Engineer: The target is an acyl carrier protein from Aeromonas: MMNNNVFFAELVNFLEQFSPIPASLTPDQDLFEHNLLQSLALVSLVVHLEQKYQVNLNEQDLHEDNFRTLLAIANLVESKTHDMSPGN

The starting binder is a nanobody, numbered sequentially along its chain: QVQLQESGGGLVQPGGSLRLSCAASGFTSSILLLRWYRQAPGEEREFVAFIIPAEDNINYADSVKGRFTISRDNGKNTLYLQMNSLKPEDTAVYFCVAWRTPFSSSWGQGTQVTVSS

A model of the two together, with the target as the first chain:
Amino acid sequence: MMNNNVFFAELVNFLEQFSPIPASLTPDQDLFEHNLLQSLALVSLVVHLEQKYQVNLNEQDLHEDNFRTLLAIANLVESKTHDMSPGN
Amino acid sequence: QVQLQESGGGLVQPGGSLRLSCAASGFTSSILLLRWYRQAPGEEREFVAFIIPAEDNINYADSVKGRFTISRDNGKNTLYLQMNSLKPEDTAVYFCVAWRTPFSSSWGQGTQVTVSS
Repeated sequence: MMNNNVFFAELVNFLEQFSPIPASLTPDQDLFEHNLLQSLALVSLVVHLEQKYQVNLNEQDLHEDNFRTLLAIANLVESKTHDMSPGN
Repeated sequence: QVQLQESGGGLVQPGGSLRLSCAASGFTSSILLLRWYRQAPGEEREFVAFIIPAEDNINYADSVKGRFTISRDNGKNTLYLQMNSLKPEDTAVYFCVAWRTPFSSSWGQGTQVTVSS
């Protein structure tokens, strides 16, 4: 992903439904260490990403490292959508 | 720890119906999402349906929409999958899965469904 700023903003907006997200959060900060991605938020995020981006997140995708940061989440989604949208 | 046991599978002709059950025991109050998957021989596991009780969120794979219904009993310890208008391509082992998180799932042993003309 070359420019993830829109994705990051949308992701933060989604996560704010579950808890406040600091404005100072950077895309490489650990979401679990700062308790910003709790169990219900995480479950809801997975199904949200599957529905919004029309992807299937399998057991190989569902690892803590893939959800540890906003950047990791963006990279996961990008990797799944390139297989479905090879045009650009 | 959560333990899951599926039942209700079997052999049925095309167009028939089956109702799968998944009995949950252990720390069932920790469950945030319940899912049905299926797996045919030589294929990857395929999502079938899920329910997130806290959000009243239910969804189905496109291949089963309108034919399958996911539900729970009032005690919330048993998950069901009502399967109608069954087709040969529905033949698979069906698994019940409970998520406390997507990384901390409990799986049942599976129940075989065979749809044969």

What does the site look like?

Analyst: It is a largely helical, hydrophobic patch around the target's Leu40, Leu42, Val43, Val46 and Val47, with loop residue Leu62 alongside and polar residues such as Ser44, Glu50 and Gln51 nearby. Every structure and outcome here is a computed prediction, not a measurement.

Engineer: What about glutamine in place of the binder's Asn59, with aspartate in place of Arg100?

Analyst: The predicted effect is strongly negative. Asn59 in CDR2 only grazes the target's Gln51, and Arg100 in CDR3 grazes Ser39 and Val43, yet the variant has no reliable placement. Reversing a charge could matter, but the two changes cannot be separated.

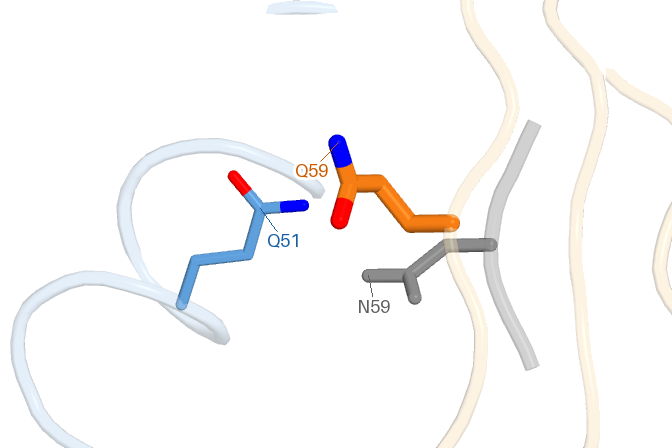
Glutamine in place of Asn59 near the target's Gln51, with the old side chain gray, the new one orange and target residues blue. The close-ups each come from a single predicted structure, whose polar contacts are dashed; some don't hold up in repeat predictions, and the text doesn't count them.

Engineer: And tyrosine in place of Arg35, with tryptophan in place of Pro102?

Analyst: That pair is predicted to bind far more weakly, with no dependable pose. Arg35 in CDR1 forms a salt bridge with the target's Glu50, which tyrosine cannot replace. Pro102 in CDR3 sits against Leu42, Val43, Val46 and Leu62, where tryptophan may be too bulky. Either could be responsible.

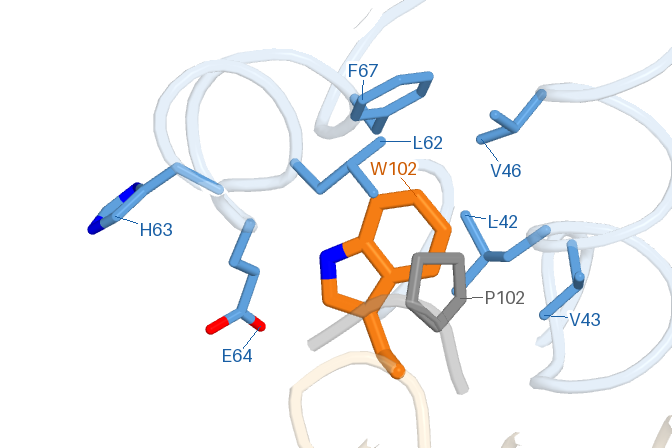
Tryptophan in place of Pro102, with target residues including Leu42, Val43, Val46 and Leu62.

Engineer: How does arginine in place of Leu32 fare?

Analyst: It is predicted to be neutral. Like the leucine, this CDR1 arginine lies against the target's Ser39, Leu40 and Val43, and it adds a hydrogen bond to Ser39. Its aliphatic stem probably substitutes for leucine, with no net gain. Leu32 stays.

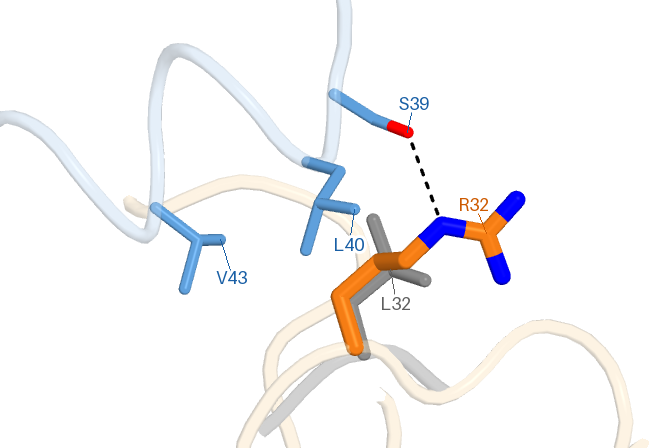
Arginine in place of Leu32, beside the target's Ser39, Leu40 and Val43.

Engineer: Take asparagine in place of Thr101 and leucine in place of Phe103.

Analyst: Together they are predicted to impair binding, and the pose becomes uncertain. In CDR3, Thr101 only brushes the target's Ser39, Leu42 and Val43, while Phe103 nestles among Phe32, Leu42, Leu62, His63, Glu64 and Phe67. Leucine may underfill that space, though asparagine could also contribute.

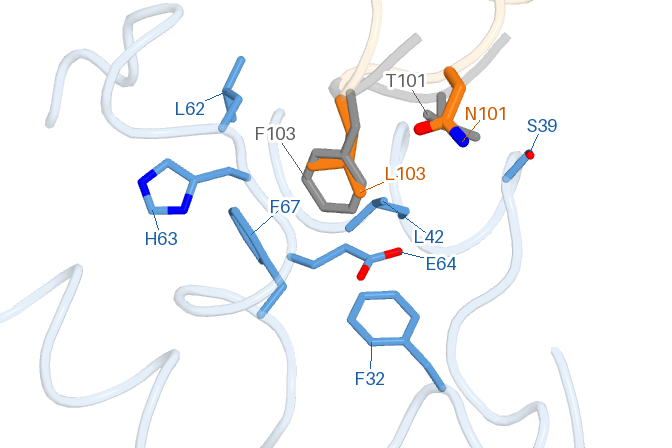
Leucine in place of Phe103 and asparagine in place of Thr101, with target residues including Phe32, Ser39, Leu42 and Phe67.

Engineer: What does phenylalanine in place of Arg100 do?

Analyst: It is predicted to be deleterious, leaving no trustworthy pose. The arginine's faint contacts with the target's Ser39 and Val43 don't explain that. Both variants replacing it lose ground, so it may support the shape of CDR3.

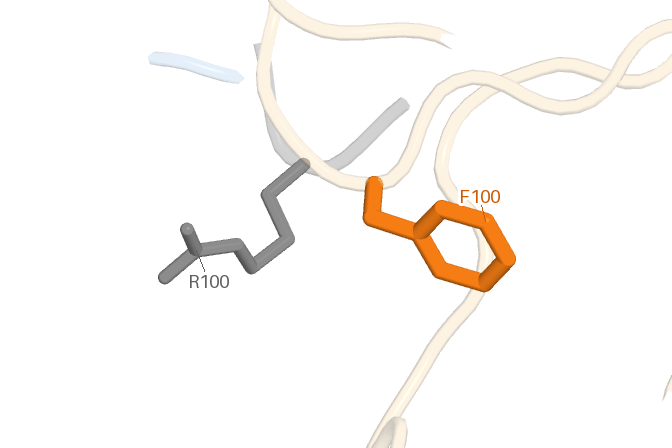
Phenylalanine in place of Arg100, with no target residue close enough to draw.

Engineer: Consider proline in place of Glu55, with aspartate in place of Thr101.

Analyst: The predicted effect is negative, and the binder has no settled position. Glu55 in CDR2 hydrogen-bonds to the target's Ser44. Proline removes that option and constrains the backbone, while aspartate brings charge near the hydrophobic Leu42 and Val43. Neither change can be singled out.

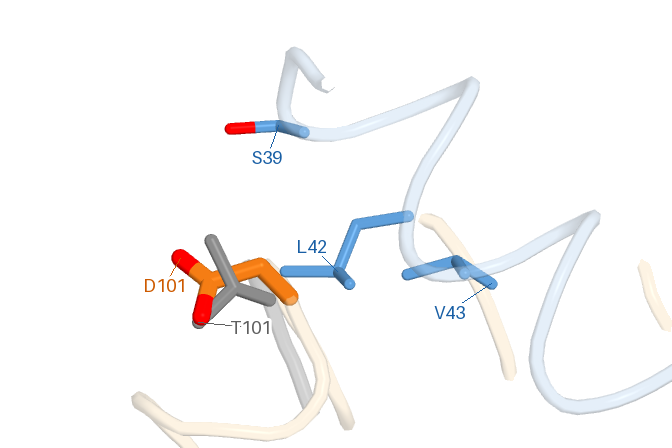
Aspartate in place of Thr101, near the target's Ser39, Leu42 and Val43.

Engineer: And serine in place of Thr101, with aspartate in place of Ser104?

Analyst: This variant is predicted to bind more tightly and becomes the current lead. Serine brushes only the target's Val43, where threonine also reaches Ser39 and Leu42. Position 104 in CDR3 has no consistent target contact before or after. The contacts don't explain the gain, and both changes carry forward without individual credit.

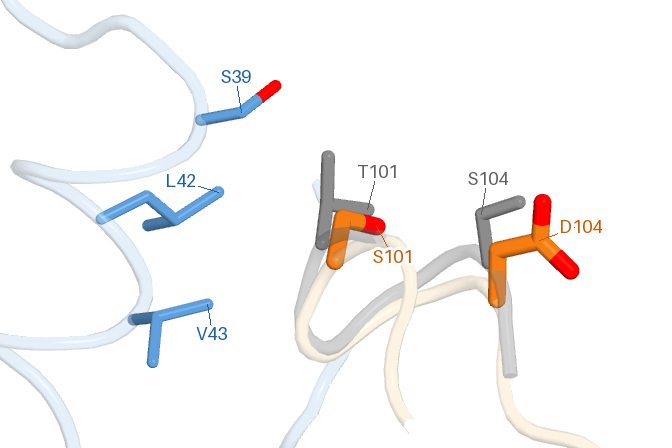
Serine in place of Thr101 and aspartate in place of Ser104, with the target's Ser39, Leu42 and Val43.

Engineer: What happens with leucine in place of Pro102?

Analyst: It is predicted to be strongly deleterious. Proline's fit against the target's Leu42, Val43, Val46 and Leu62 gives way to no reliable pose. Leucine matches that surface chemically, so the likely trouble is its greater size.

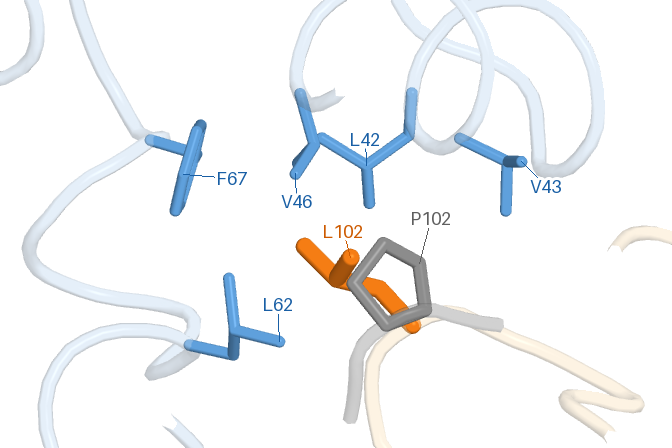
Leucine in place of Pro102, with the target's Leu42, Val43, Val46, Leu62 and Phe67.

Engineer: How about asparagine in place of Leu33?

Analyst: Binding is predicted to be much weaker. Leu33 in CDR1 rests on the target's Val43, and with asparagine the complex cannot be placed with confidence. A polar amide probably suits that hydrophobic spot poorly, and its shape differs too.

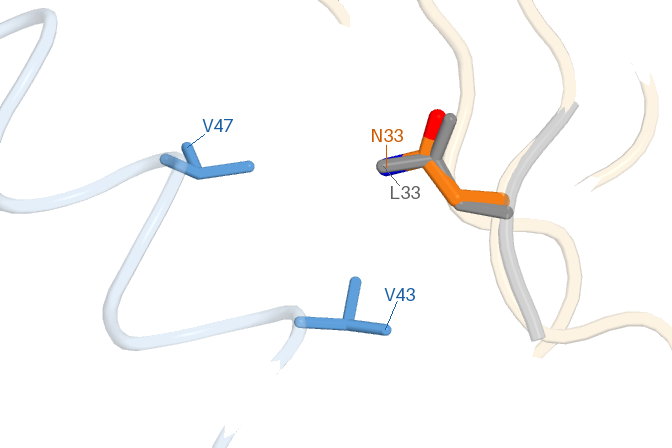
Asparagine in place of Leu33, near the target's Val43 and Val47.

Engineer: Suppose we have proline in place of Phe50 and glutamate in place of Pro102.

Analyst: That is predicted to impair binding severely, with no credible pose. Phe50 in CDR2 covers the target's Val47, and proline removes its ring and may disturb the strand. Glutamate puts a longer, charged side chain among Leu42, Val43, Val46 and Leu62. Either might suffice.

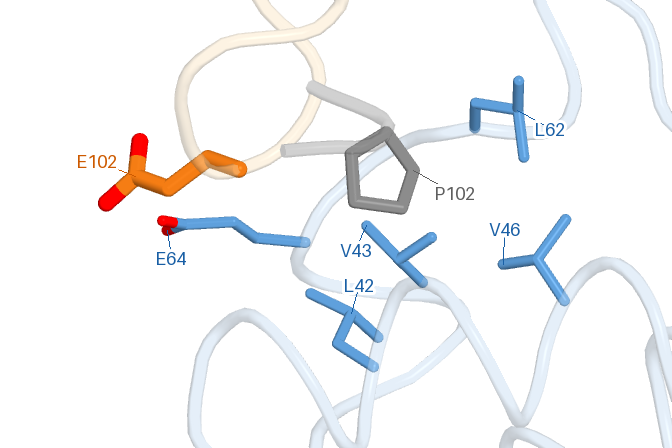
Glutamate in place of Pro102, laid onto the earlier design's pose, with target residues including Leu42, Val43, Val46 and Leu62.

Engineer: What about leucine in place of Pro102 together with tryptophan in place of Phe103?

Analyst: The predicted effect is strongly negative. Both original residues lean on the target's Leu42 and Leu62, and enlarging them leaves the pose undetermined. Leucine alone already does comparable damage, so this says little about tryptophan beyond its offering no rescue.

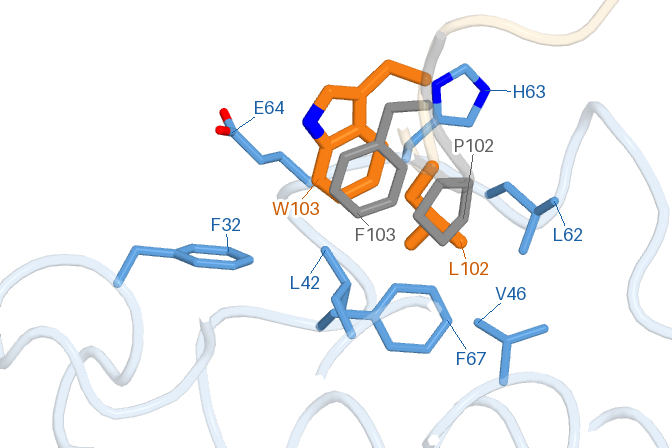
Tryptophan in place of Phe103 and leucine in place of Pro102, with target residues including Phe32, Leu42, Leu62 and Phe67.

Engineer: And serine in place of Ile52?

Analyst: It is predicted to bind more weakly. In the current lead, Ile52 in CDR2 presses on the target's Val43, whereas serine makes no lasting contact. The binder's Glu55 also loses its hydrogen bond to Ser44, suggesting that isoleucine's bulk helps seat the loop.

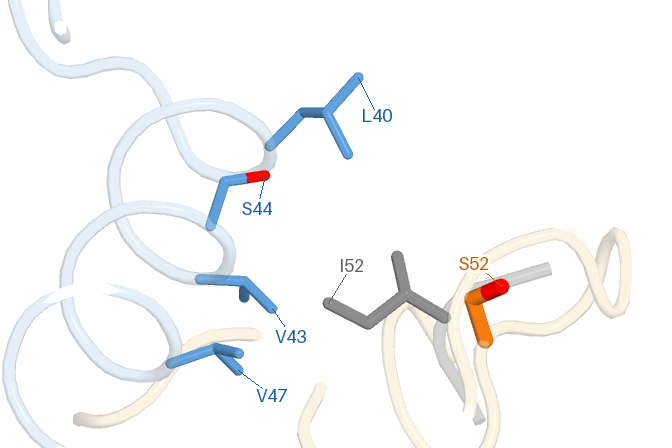
Serine in place of Ile52, with the target's Leu40, Val43, Ser44 and Val47.

Engineer: What does leucine in place of Glu55 do?

Analyst: The change is predicted to be beneficial and joins the current lead. Glutamate lies against the target's Leu40 and hydrogen-bonds to Ser44. Leucine gives up that bond, keeps Leu40 and reaches Phe18. Covering those hydrophobic residues seems worth more than the polar contact.

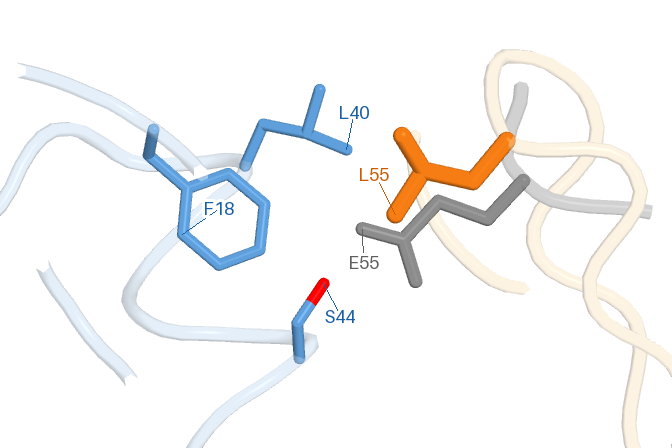
Leucine in place of Glu55, with the target's Phe18, Leu40 and Ser44.

Engineer: How does isoleucine in place of Leu33 fare?

Analyst: It is predicted to be highly deleterious. Isoleucine still meets the target's Val43, but the binder's Ile52 loses Val43, Ala54 loses Leu40, and Leu55 loses Phe18. Branching nearer the backbone may displace CDR2. Taken with asparagine, this suggests the position needs leucine's shape as well as its hydrophobicity.

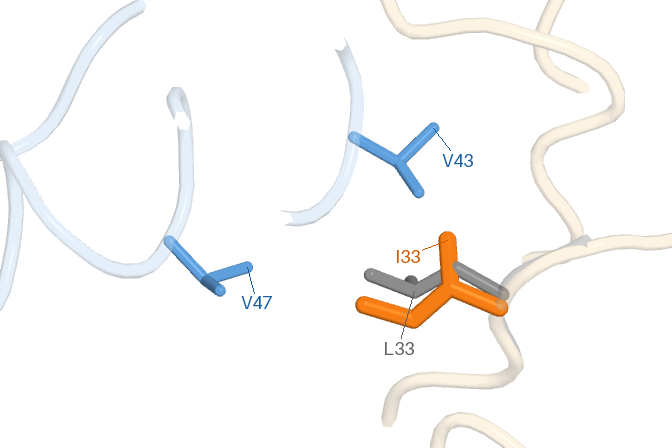
Isoleucine in place of Leu33, near the target's Val43 and Val47.

Engineer: And methionine in place of Asn59?

Analyst: The predicted effect is neutral, so Asn59 stays. Methionine makes fuller contact with the target's Gln51 than asparagine does, to no apparent benefit. That tolerance hints, without proof, that the earlier glutamine variant suffers mainly from its change at position 100.

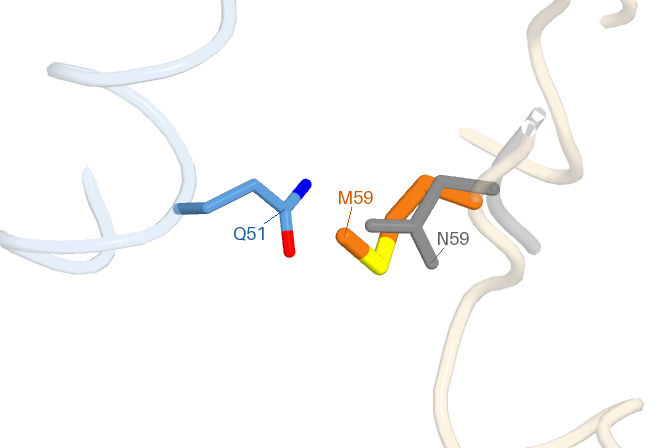
Methionine in place of Asn59, beside the target's Gln51.

Engineer: What about alanine in place of Pro102?

Analyst: It is predicted to improve binding and is kept. In the current lead, proline contacts the target's Leu42, Val43 and Val46, while alanine retains only Leu42. However, the binder's Leu33 gains Val47 and Ile52 gains Ser44. A smaller residue may let the binder settle closer, consistent with the losses in every variant carrying something larger here.

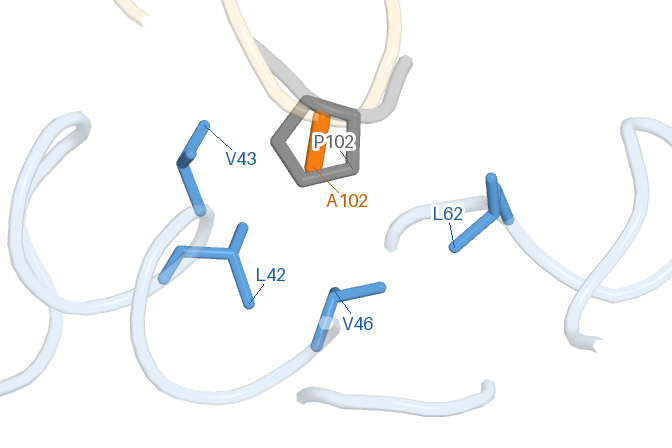
Alanine in place of Pro102, with the target's Leu42, Val43, Val46 and Leu62.

Engineer: Which design is best overall?

Analyst: The one combining leucine in place of Glu55, serine in place of Thr101, alanine in place of Pro102 and aspartate in place of Ser104. It is predicted to bind far more tightly than the start, with moderate confidence in the interface.

Its sequence is: QVQLQESGGGLVQPGGSLRLSCAASGFTSSILLLRWYRQAPGEEREFVAFIIPALDNINYADSVKGRFTISRDNGKNTLYLQMNSLKPEDTAVYFCVAWRSAFDSSWGQGTQVTVSS

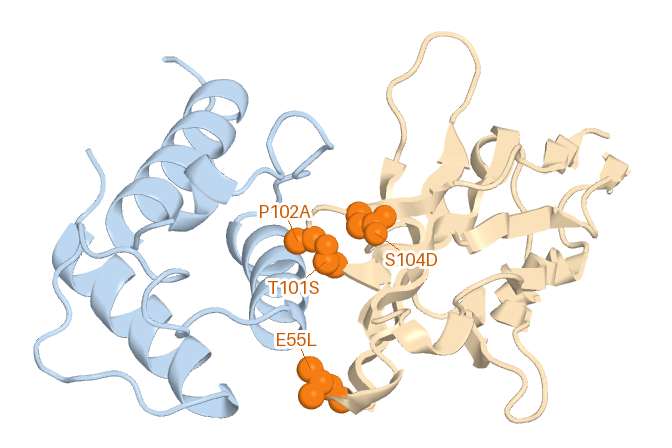
The whole final complex, with the target pale blue, the binder pale orange and the changed side chains as orange spheres.

Engineer: So what does this target want from a binder?

Analyst: The predictions favor closely fitted hydrophobic side chains. The binder's Leu33 covers the target's Val43 and Val47, Leu55 covers Phe18 and Leu40, and position 52 prefers isoleucine's bulk to serine. Position 102 does best with a small residue against Leu42.

The final model also has aromatic contacts from the binder's Phe50 to Val47, Trp99 to Val43, Val46 and Leu62, and Phe103 to the cluster around Phe32 and Phe67, plus Arg35's salt bridge to Glu50. None of these is tested alone.

Binder positions 32 and 59 tolerate some variation. The predictions argue against enlarging residue 102, putting asparagine or isoleucine at 33, shrinking Ile52 to serine, or replacing Arg100 simply because it makes so little contact.